# Mutating an antibody Fv against a winged helix-turn-helix protein

The target, a winged helix-turn-helix domain-containing protein from Haloarchaeobius: MSAHQSFDPPLTQALAYPARVAILGILVERHDERLGASEVATEADLSPSTFHDHRDALIGLGLMEKHDGEGYPSYSLADTEQTAILRELNTVLSRLYAEQEDFSASVEEFVE

The starting Fv, each chain numbered sequentially: VH: DVQLQESGPSLVKPSQTLSLTCSVTGDSITSGSWSWIRKFPGNRLEYMGYVSKSGKTDYNPSLKSRISITRDTSKNQYYLDLNSVTTEDTATYYCANGNLEYWGQGTLVTVSA VL: DIVLTQSPATLSVTPGNSVSLSCRASQSVYDYLHWYQQKSHESPRLLIKYVSESLSGIPSRFRGRGRGTRFRLSINSVETEDFGMYFCQQVEEPHSTFGGGTKLEIK

Folding the sequences together gives this model.
């Protein structure tokens, strides 16, 4: 069964792949850097094959950028409207998860 | 456009150091990475190593104990030093940019007693 | 190291006919493969990067295809200027490797 079709909402068509989200998570956290495919895959806990299955789609969506020039290709978060939004979302989620950790710790203390 | 040209000796004796220069015009040597490649008799190509934009080097493991690639940004040149050569190092040596789009004309170096 | 095996070693062709040159990698290099032409007394010339991306000025009769471990360079209607050596190169890792080459010669 195809995971995503032309009738799906845009976010589903783009991001309903755990591998893409994992790749983007690494690229957002290291947005100033150019990384080799192996390095991105390792940090995202993916095989190199899985990275390459999603590479062209992420580039086509303006989420990832390929760089030549060092004798081998490297990749970074693209500099686009959509990635600026992703970086802001990541900041907000980081704050929300920190707040949820504090609440969960407080609830455990109370129940115990 | 970027142009590269190799220079250096055409004959080197065994156990000596082979030293070559690549002169780069049309671009600053600090804005890209730069490579050395050699072609043996019998048409086998070997990638020897490069110096990156930041000045870091990466060498072919088979040469790592003998090879040094350096650059002089004031002269817009980079260099190959290959120590302790033998007759097996006889080859045509090429300099090239990092993605191998631009090559020098090549210089034949013969290692002979 | 990643070994690239090119076949055939020599390919004889009459101008006007089409040929296909093979490059096989010992492990997947995905689409990180380039093709070079080298004529006698010249430096190698990058023809195609990343399997199928032709450089500016390369005649359209040169076409690459493949992915993973199997790659081909096709030359449709070979011209007399096409004779020479052809090399594949993998660029998946920083220190890349070349195939042993295919000599394209007149039949």
């Amino acid at each position: 069964m195809s995971a995503h079709q032309s009738f799906d909402p845009p976010l589903t068509q783009a991001l309903a792949y755990p591998a893409r989200v994992a790749i983007l998570g690494i690229l957002v956290e290291r947005h100033d850097e150019r990384l080799g495919a192996s390095e991105v895959a390792t940090e995202a806990d993916l095989s190199p094959s899985t990275f390459h299955d999603h590479r062209d789609a992420l580039i086509g969506l303006g989420l990832m950028e390929k760089h030549d020039g060092e004798g081998y290709p490297s990749y970074s978060l693209a500099d686009t409207e959509q990635t600026a939004i992703l970086r802001e979302l990541n900041t907000v989620l980081s704050r929300l998860y920190a707040e949820q950790e504090d609440f969960s710790a407080s609830v455990e203390e109370f129940v115990e | 456009d970027v142009q590269l040209q190799e220079s250096g000796p055409s004959l080197v004796k065994p156990s000596q150091t082979l030293s070559l220069t690549c002169s780069v015009t049309g671009d600053s040597i600090t804005s890209g990475s730069w490579s050395w490649i050699r072609k043996f008799p019998g048409n086998r190509l070997e990638y020897m190593g490069y110096v990156s934009k930041s000045g870091k080097t990466d060498y072919n493991p088979s040469l790592k104990s003998r090879i040094s690639i350096t650059r002089d940004t004031s002269k817009n040149q980079y260099y190959l030093d290959l120590n302790s050569v033998t007759t097996e190092d006889t080859a045509t040596y090429y300099c090239a940019n990092g993605n191998l789009e631009y090559w020098g004309q090549g210089t034949l170096v013969t290692v002979s007693a | 190291d990643i070994v690239l095996t090119q076949s055939p070693a020599t390919l004889s062709v009459t101008p006007g006919n089409s040929v296909s040159l093979s490059c096989r990698a010992s492990q997947s290099v995905y689409d990180y493969l380039h093709w070079y032409q080298q004529k006698s007394h010249e430096s190698p010339r990058l023809l195609i990067k990343y399997v199928s991306e032709s450089l500016s000025g390369i005649p359209s009769r040169f076409r690459g295809r493949g992915r993973g471990t199997r790659f081909r360079l096709s030359i449709n209607s070979v011209e007399t200027e096409d004779f020479g050596m052809y090399f594949c190169q993998q660029v998946e890792e920083p220190h890349s490797t070349f195939g042993g080459g295919t000599k394209l010669e007149i039949k």

All structures here are computer models, and all binding effects are predicted from them rather than measured.

## Variant 1

Heavy-chain lysine 53 to asparagine joins light-chain aspartate 31 to threonine and valine 91 to leucine. Asp31 forms a salt bridge with target Arg55, while the others only graze the target.

The variant is predicted to bind far worse and has no reliable pose. Losing the charge pair may contribute.

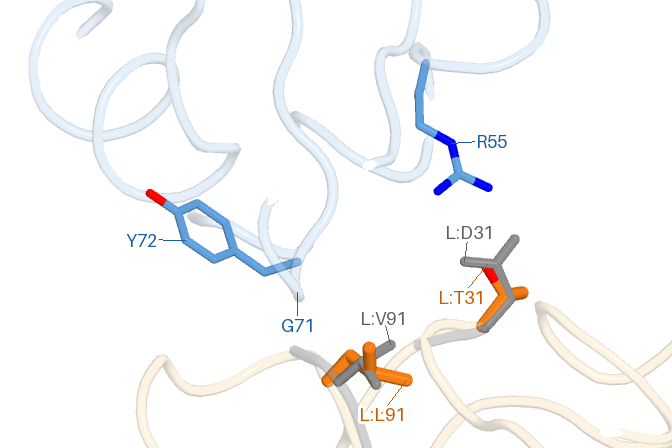
Light-chain Leu91 and Thr31, overlaid on the earlier pose near target Arg55, Gly71 and Tyr72, with old side chains gray, new ones orange and target residues blue. Dashes in these pictures mark polar contacts in a single prediction; some don't hold up in repeat predictions, and the text doesn't count them.

## Variant 2

The mutations are heavy-chain serine 52 to proline and light-chain tyrosine 32 to histidine and lysine 49 to tyrosine. Ser52 brushes target Glu70, Tyr32 hydrogen-bonds to target His52, Arg55 and Tyr75, and Lys49 pairs with target Asp68.

It comes out far behind in the prediction, its placement uncertain. Histidine may be too short for tyrosine's bonds, and position 49 loses its charge.

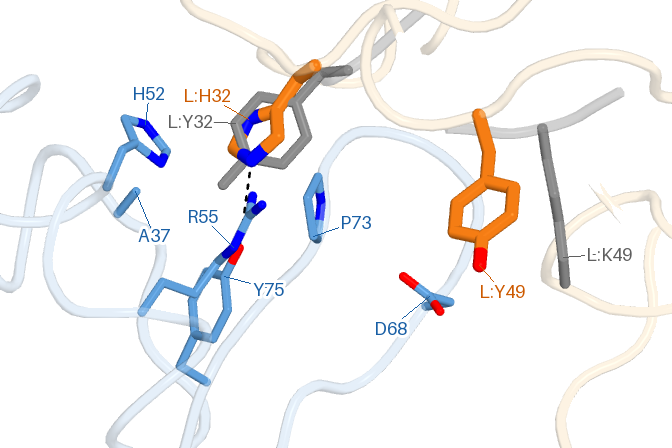
Light-chain His32 and Tyr49 with target His52, Arg55 and Asp68.

## Variant 3

Heavy-chain aspartate 58 to tyrosine alters a residue without steady contacts. Light-chain tyrosine 30 to tryptophan replaces a ring lying against target Pro48, Ser49 and His52 and hydrogen-bonding to Ser49's backbone.

The pair is expected to enhance affinity and becomes the running best. Trp30 drops the hydrogen bond but covers the same helical patch, which may suit a broader ring. Tyr58 makes no steady contact, though heavy-chain Tyr50 now rests against target Glu70 and Tyr72.

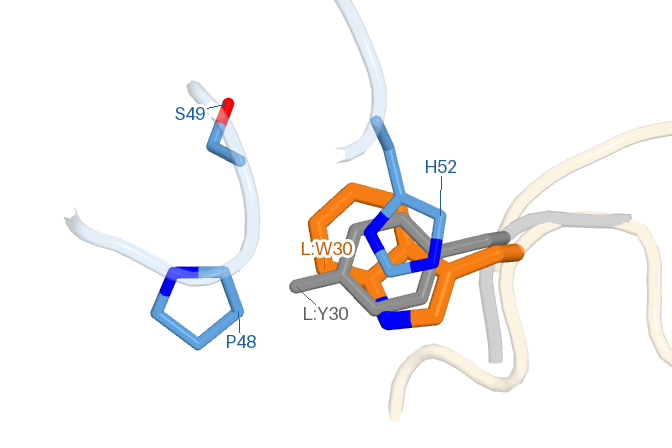
Light-chain tyrosine 30 to tryptophan beside target Pro48, Ser49 and His52.

## Variant 4

Heavy-chain glycine 98 to arginine, in CDR-H3, accompanies light-chain tryptophan 30 to lysine, tyrosine 32 to glutamine and valine 91 to isoleucine. Gly98 shares a backbone hydrogen bond with target Gly71, which Val91 skims, and both rings touch target His52.

The result is expected to be a much weaker binder, with no dependable pose. Lost aromatic surface and crowding at position 98 are both plausible causes.

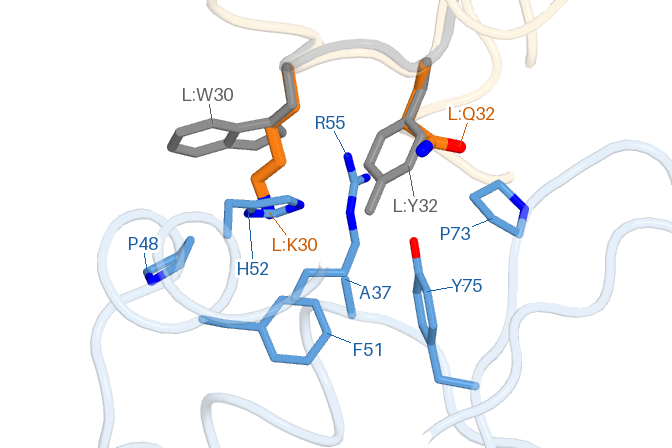
Light-chain Gln32 and Lys30, overlaid on the earlier pose near target Pro48, His52 and Arg55.

## Variant 5

Heavy-chain serine 33 to phenylalanine and tyrosine 50 to methionine change residues touching target Glu70. Light-chain tyrosine 50 to histidine changes one lying against target Lys66 and Asp68.

This variant underperforms badly in silico, and its pose is unresolved. Both tyrosines hydrogen-bonded to target carboxylates, bonds their replacements may not reproduce.

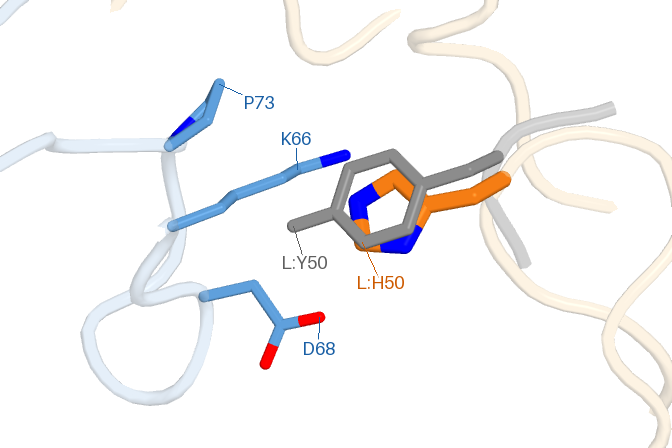
Light-chain tyrosine 50 to histidine near target Lys66, Asp68 and Pro73.

## Variant 6

Light-chain tyrosine 32 to isoleucine and valine 91 to tyrosine move a ring from CDR-L1 to CDR-L3. Tyr32 bonds to target His52, Arg55 and Tyr75, while Val91 grazes target Gly71 to Pro73.

The variant is predicted to bind much worse. Ile32 touches only target Pro73. Tyr91 meets target Gly71 and Tyr72, and light-chain Glu92 and Glu93 gain hydrogen bonds, but these apparently cannot replace Tyr32's polar network.

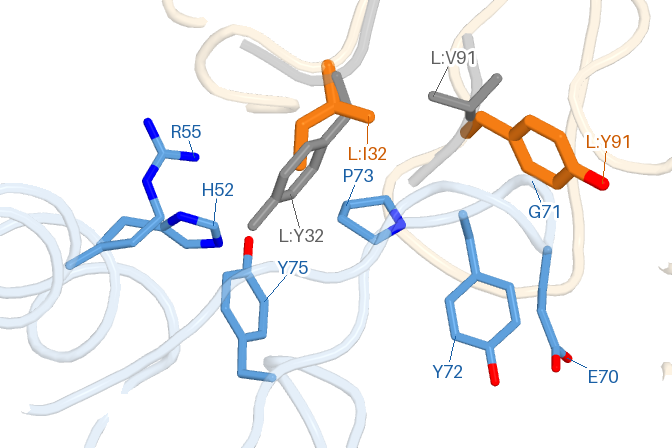
Light-chain Ile32 and Tyr91 with target His52, Arg55, Tyr72 and Pro73.

## Variant 7

Heavy-chain serine 33 to glycine changes a contact with target Glu70, and light-chain aspartate 31 to asparagine changes the partner of target Arg55.

Together they are expected to reduce affinity sharply, and no trustworthy pose emerges. Asparagine keeps aspartate's shape, so the missing charge is a suspect, as is glycine's flexibility.

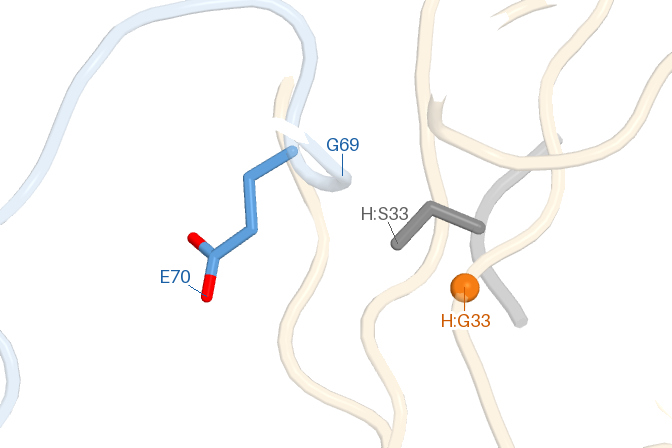
Heavy-chain serine 33 to glycine beside target Gly69 and Glu70.

## Variant 8

Light-chain aspartate 31 to tyrosine and tyrosine 32 to phenylalanine alter neighbors that both engage target Arg55.

They come out far behind in the prediction, without a settled pose. A ring remains at position 32, but the hydroxyl and adjacent charge are gone, suggesting that this patch needs polar partners.

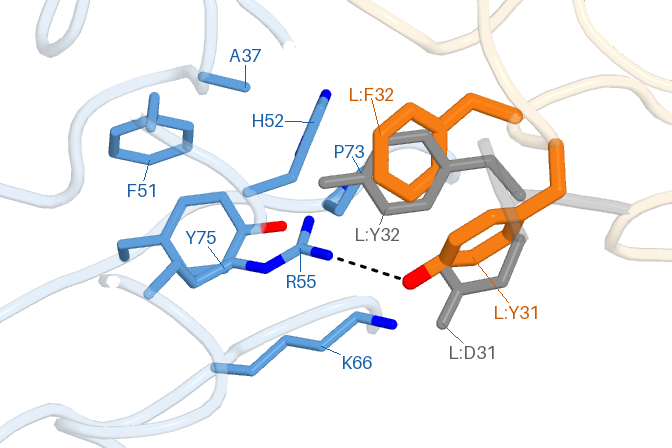
Light-chain Phe32 and Tyr31 with target His52, Arg55 and Tyr75.

## Variant 9

Heavy-chain tyrosine 50 to phenylalanine and serine 52 to asparagine join light-chain proline 94 to arginine. Tyr50 hydrogen-bonds to target Glu70, Ser52 brushes it, and Tyr50 and Pro94 touch target Tyr72.

This variant outperforms the running best in silico and replaces it. Phe50 keeps the ring contacts, while Asn52 now hydrogen-bonds to Glu70, perhaps compensating for the lost hydroxyl. Arg94 lies against Tyr72, and light-chain Val91 closes on target Gly71.

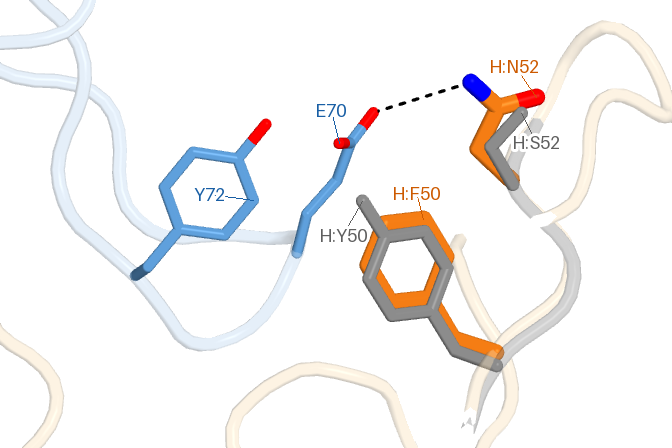
Heavy-chain Phe50 and Asn52 with target Glu70 and Tyr72.

## Variant 10

Heavy-chain asparagine 52 to valine and glycine 98 to isoleucine come with light-chain aspartate 31 to glycine and valine 91 to tryptophan. Asn52 and Asp31 engage target Glu70 and Arg55, respectively, and the others meet target Gly71.

Predicted binding is far worse, with the pose in doubt. Polar partners disappear, and added bulk may crowd the target loop.

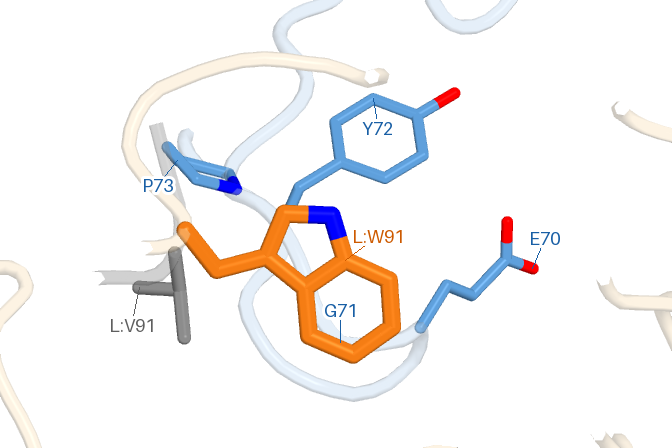
Light-chain valine 91 to tryptophan beside target Glu70 through Pro73.

## Variant 11

Heavy-chain serine 33 to alanine, phenylalanine 50 to tyrosine and asparagine 99 to aspartate accompany light-chain glutamate 93 to aspartate. Ser33 and Phe50 touch target Glu70, Asn99 skims target Asp68, Gly69 and Gly71, and Glu93 grazes target Tyr72.

The combination is expected to be a stronger binder and becomes the running best. Asp99 hydrogen-bonds to the target backbone at Gly69, Glu70 and Gly71. A carboxylate suits backbone NH groups, which may outweigh repulsion from nearby Asp68. Tyr50 regains its bond to Glu70, while Ala33 and Asp93 keep their predecessors' contacts.

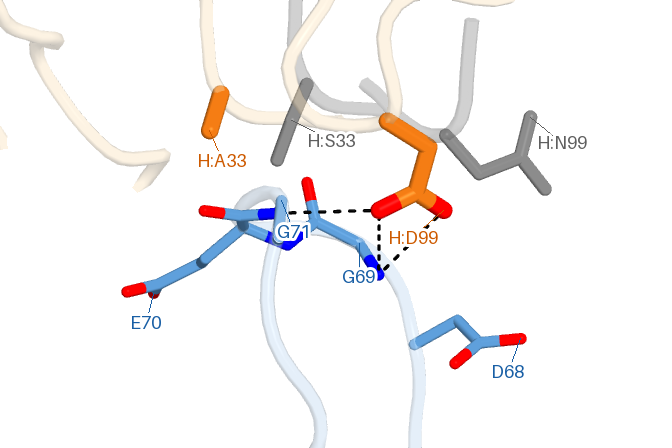
Heavy-chain Asp99 and Ala33 with target Asp68 through Gly71.

## Variant 12

The mutations are heavy-chain asparagine 52 to threonine, glycine 98 to asparagine and aspartate 99 to arginine, plus light-chain valine 91 to threonine. All the original residues contact the target loop between Asp68 and Tyr72.

The variant underperforms severely in silico and cannot be placed reliably. Arginine might seem suited to an acidic loop, but it cannot accept backbone hydrogen bonds as aspartate's side chain does.

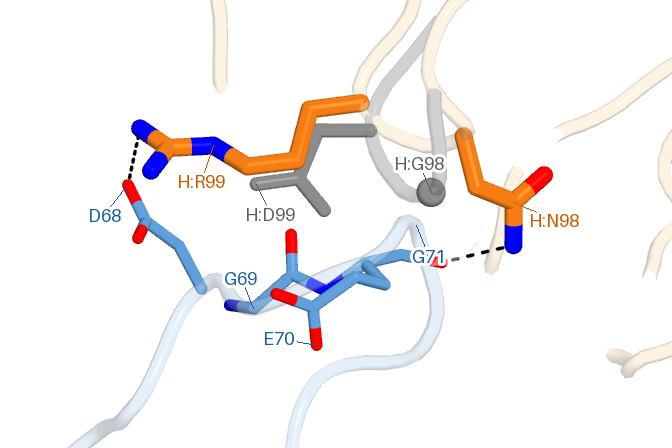
Heavy-chain Arg99 and Asn98 with target Asp68 through Gly71.

## Variant 13

Heavy-chain alanine 33 to serine and aspartate 99 to asparagine join light-chain glutamate 92 to aspartate and aspartate 93 to glutamate. Ala33 and Asp99 meet the target loop, Asp93 grazes target Tyr72, and Glu92 has no steady partner.

It is predicted to bind worse. Asn99 only skims the loop, while the other mutated positions keep their roles, pointing to the lost backbone bonds.

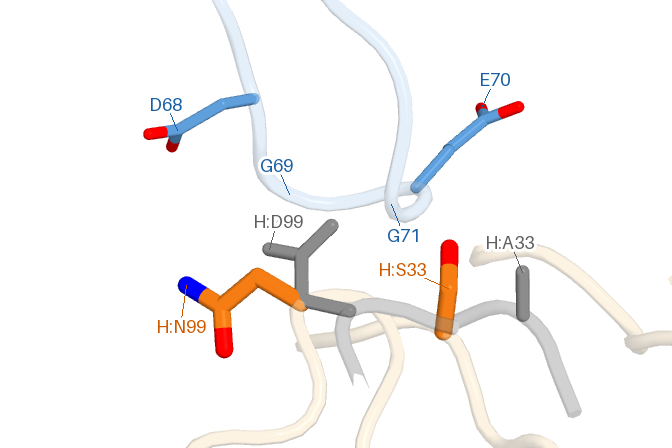
Heavy-chain Asn99 and Ser33 with target Asp68 through Gly71.

## Variant 14

Heavy-chain alanine 33 to serine and aspartate 99 to asparagine recur with light-chain aspartate 93 to glutamate, all at the target loop. Light-chain tryptophan 30 to tyrosine changes the ring over target Pro48 and His52.

This set comes out behind in the prediction. Tyr30 adds contact with target Ser49, but Asn99 bonds only to target Gly69, backbone to backbone, and light-chain Lys49 loses its salt bridge. A looser hold on the loop again seems likely.

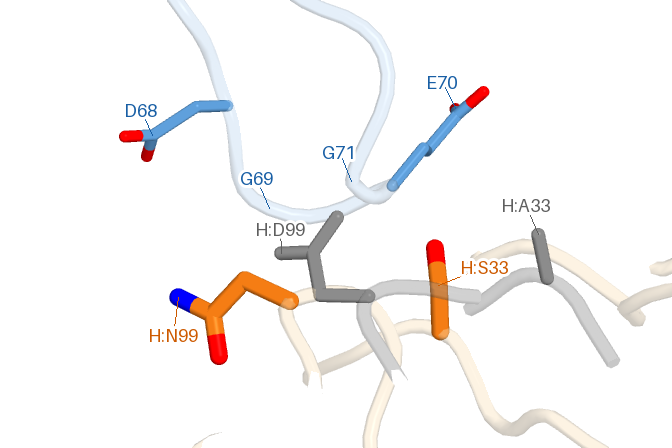
Heavy-chain Asn99 and Ser33 beside target Asp68, Gly69, Glu70 and Gly71.

## Variant 15

Heavy-chain glycine 98 to lysine comes with light-chain aspartate 31 to threonine and tyrosine 50 to isoleucine. The originals bond to target Gly71, Arg55 and Asp68, respectively.

These mutations are expected to reduce affinity greatly, and no convincing pose is found. With several anchors altered, no single cause stands out.

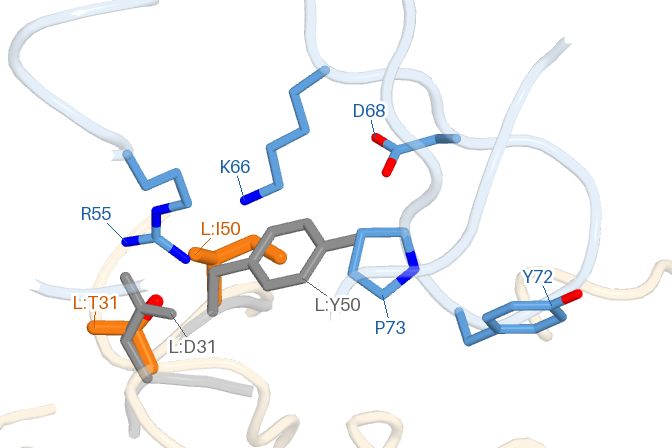
Light-chain Ile50 and Thr31, overlaid on the earlier pose near target Arg55, Lys66 and Asp68.

## Variant 16

Heavy-chain tyrosine 50 to aspartate accompanies light-chain tyrosine 32 to aspartate and aspartate 93 to phenylalanine. Tyr50 bonds to target Glu70, Tyr32 to target His52, Arg55 and Tyr75, and Asp93 brushes target Tyr72.

The variant is expected to be a far weaker binder. Asp32 forms salt bridges with target Arg55 and Lys66 but loses His52 and Tyr75, and Phe93 finds no steady partner. Asp50 hardly reaches Glu70, which heavy-chain Asn52 also releases, possibly because the acids repel.

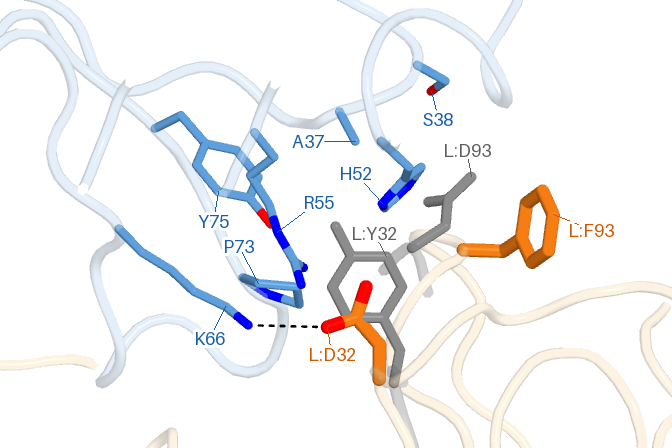
Light-chain Asp32 and Phe93 with target His52, Arg55 and Lys66.

## Variant 17

Heavy-chain alanine 33 to serine and asparagine 52 to serine alter contacts with target Glu70. They join light-chain tryptophan 30 to tyrosine, over target Pro48 and His52, and leucine 55 to methionine, which has no steady contact.

It comes out far behind in the prediction. Tyr30 regains its bond to target Ser49, but Ser52 merely grazes Glu70, and heavy-chain Asp99 loses its bond to that residue's backbone. The looser grip on Glu70 may explain the drop.

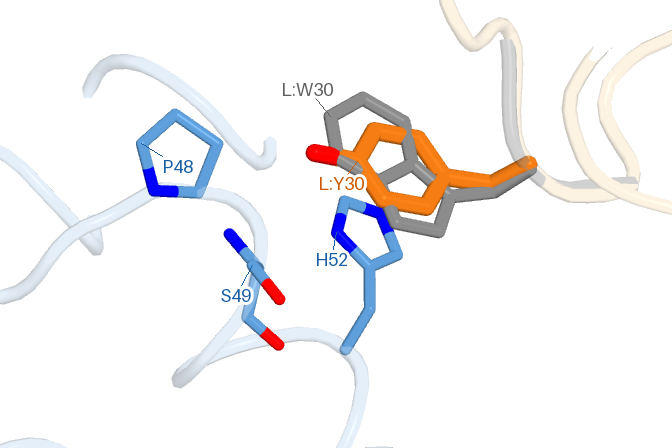
Light-chain tryptophan 30 to tyrosine with target Pro48, Ser49 and His52.

## Variant 18

Heavy-chain glycine 98 to alanine joins light-chain tryptophan 30 to asparagine, tyrosine 32 to threonine and valine 91 to asparagine. Gly98 and Val91 meet target Gly71, and the rings lie against target His52.

The variant is predicted to bind much worse, with no credible pose. Small polar residues probably cannot cover the surface those rings did.

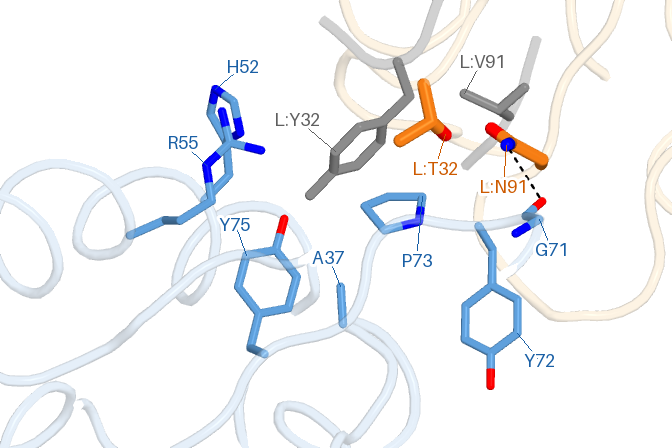
Light-chain Thr32 and Asn91 with target His52, Arg55, Gly71 and Tyr72.

## The best design and what the target favors

Variant 11 is the best overall. It is predicted to bind far better than the starting Fv, with moderate confidence in its modelled interface.

Its sequences: VH: DVQLQESGPSLVKPSQTLSLTCSVTGDSITSGAWSWIRKFPGNRLEYMGYVNKSGKTYYNPSLKSRISITRDTSKNQYYLDLNSVTTEDTATYYCANGDLEYWGQGTLVTVSA VL: DIVLTQSPATLSVTPGNSVSLSCRASQSVWDYLHWYQQKSHESPRLLIKYVSESLSGIPSRFRGRGRGTRFRLSINSVETEDFGMYFCQQVEDRHSTFGGGTKLEIK

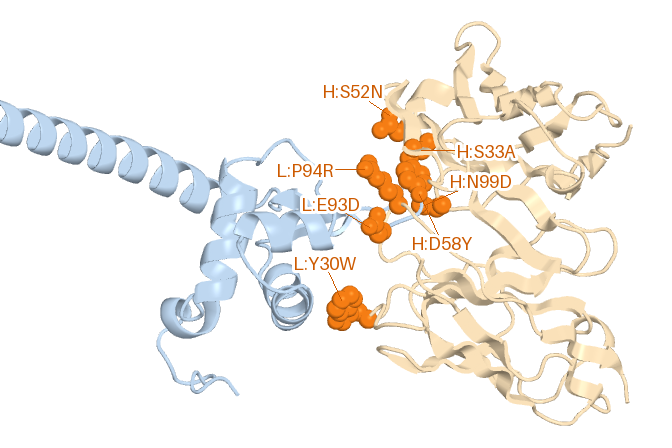
The final complex, with the target pale blue, the binder pale orange and side chains that differ from the start as orange spheres.

Mutations always came in groups, so each position's role is inferred. At the target loop from Asp68 to Pro73, the predictions favor heavy-chain Asp99 bonding to the backbone, Gly98 beside it, and a small residue at 33. They favor an aromatic ring at heavy-chain 50 and asparagine at 52 to hold target Glu70. Light-chain Lys49 and Tyr50 engage target Asp68, while Val91 and Arg94 lie against target Tyr72.

On the target's helical face, the predictions favor light-chain Trp30 over Pro48 and His52, Asp31 opposite Arg55, and Tyr32 linking His52, Arg55 and Tyr75.

They disfavor replacing heavy-chain Gly98 or light-chain Asp31, Tyr32, Tyr50 or Val91, since every variant that does so falls far behind. They also argue against an acid at heavy-chain 50 and against giving up the carboxylate at heavy-chain 99.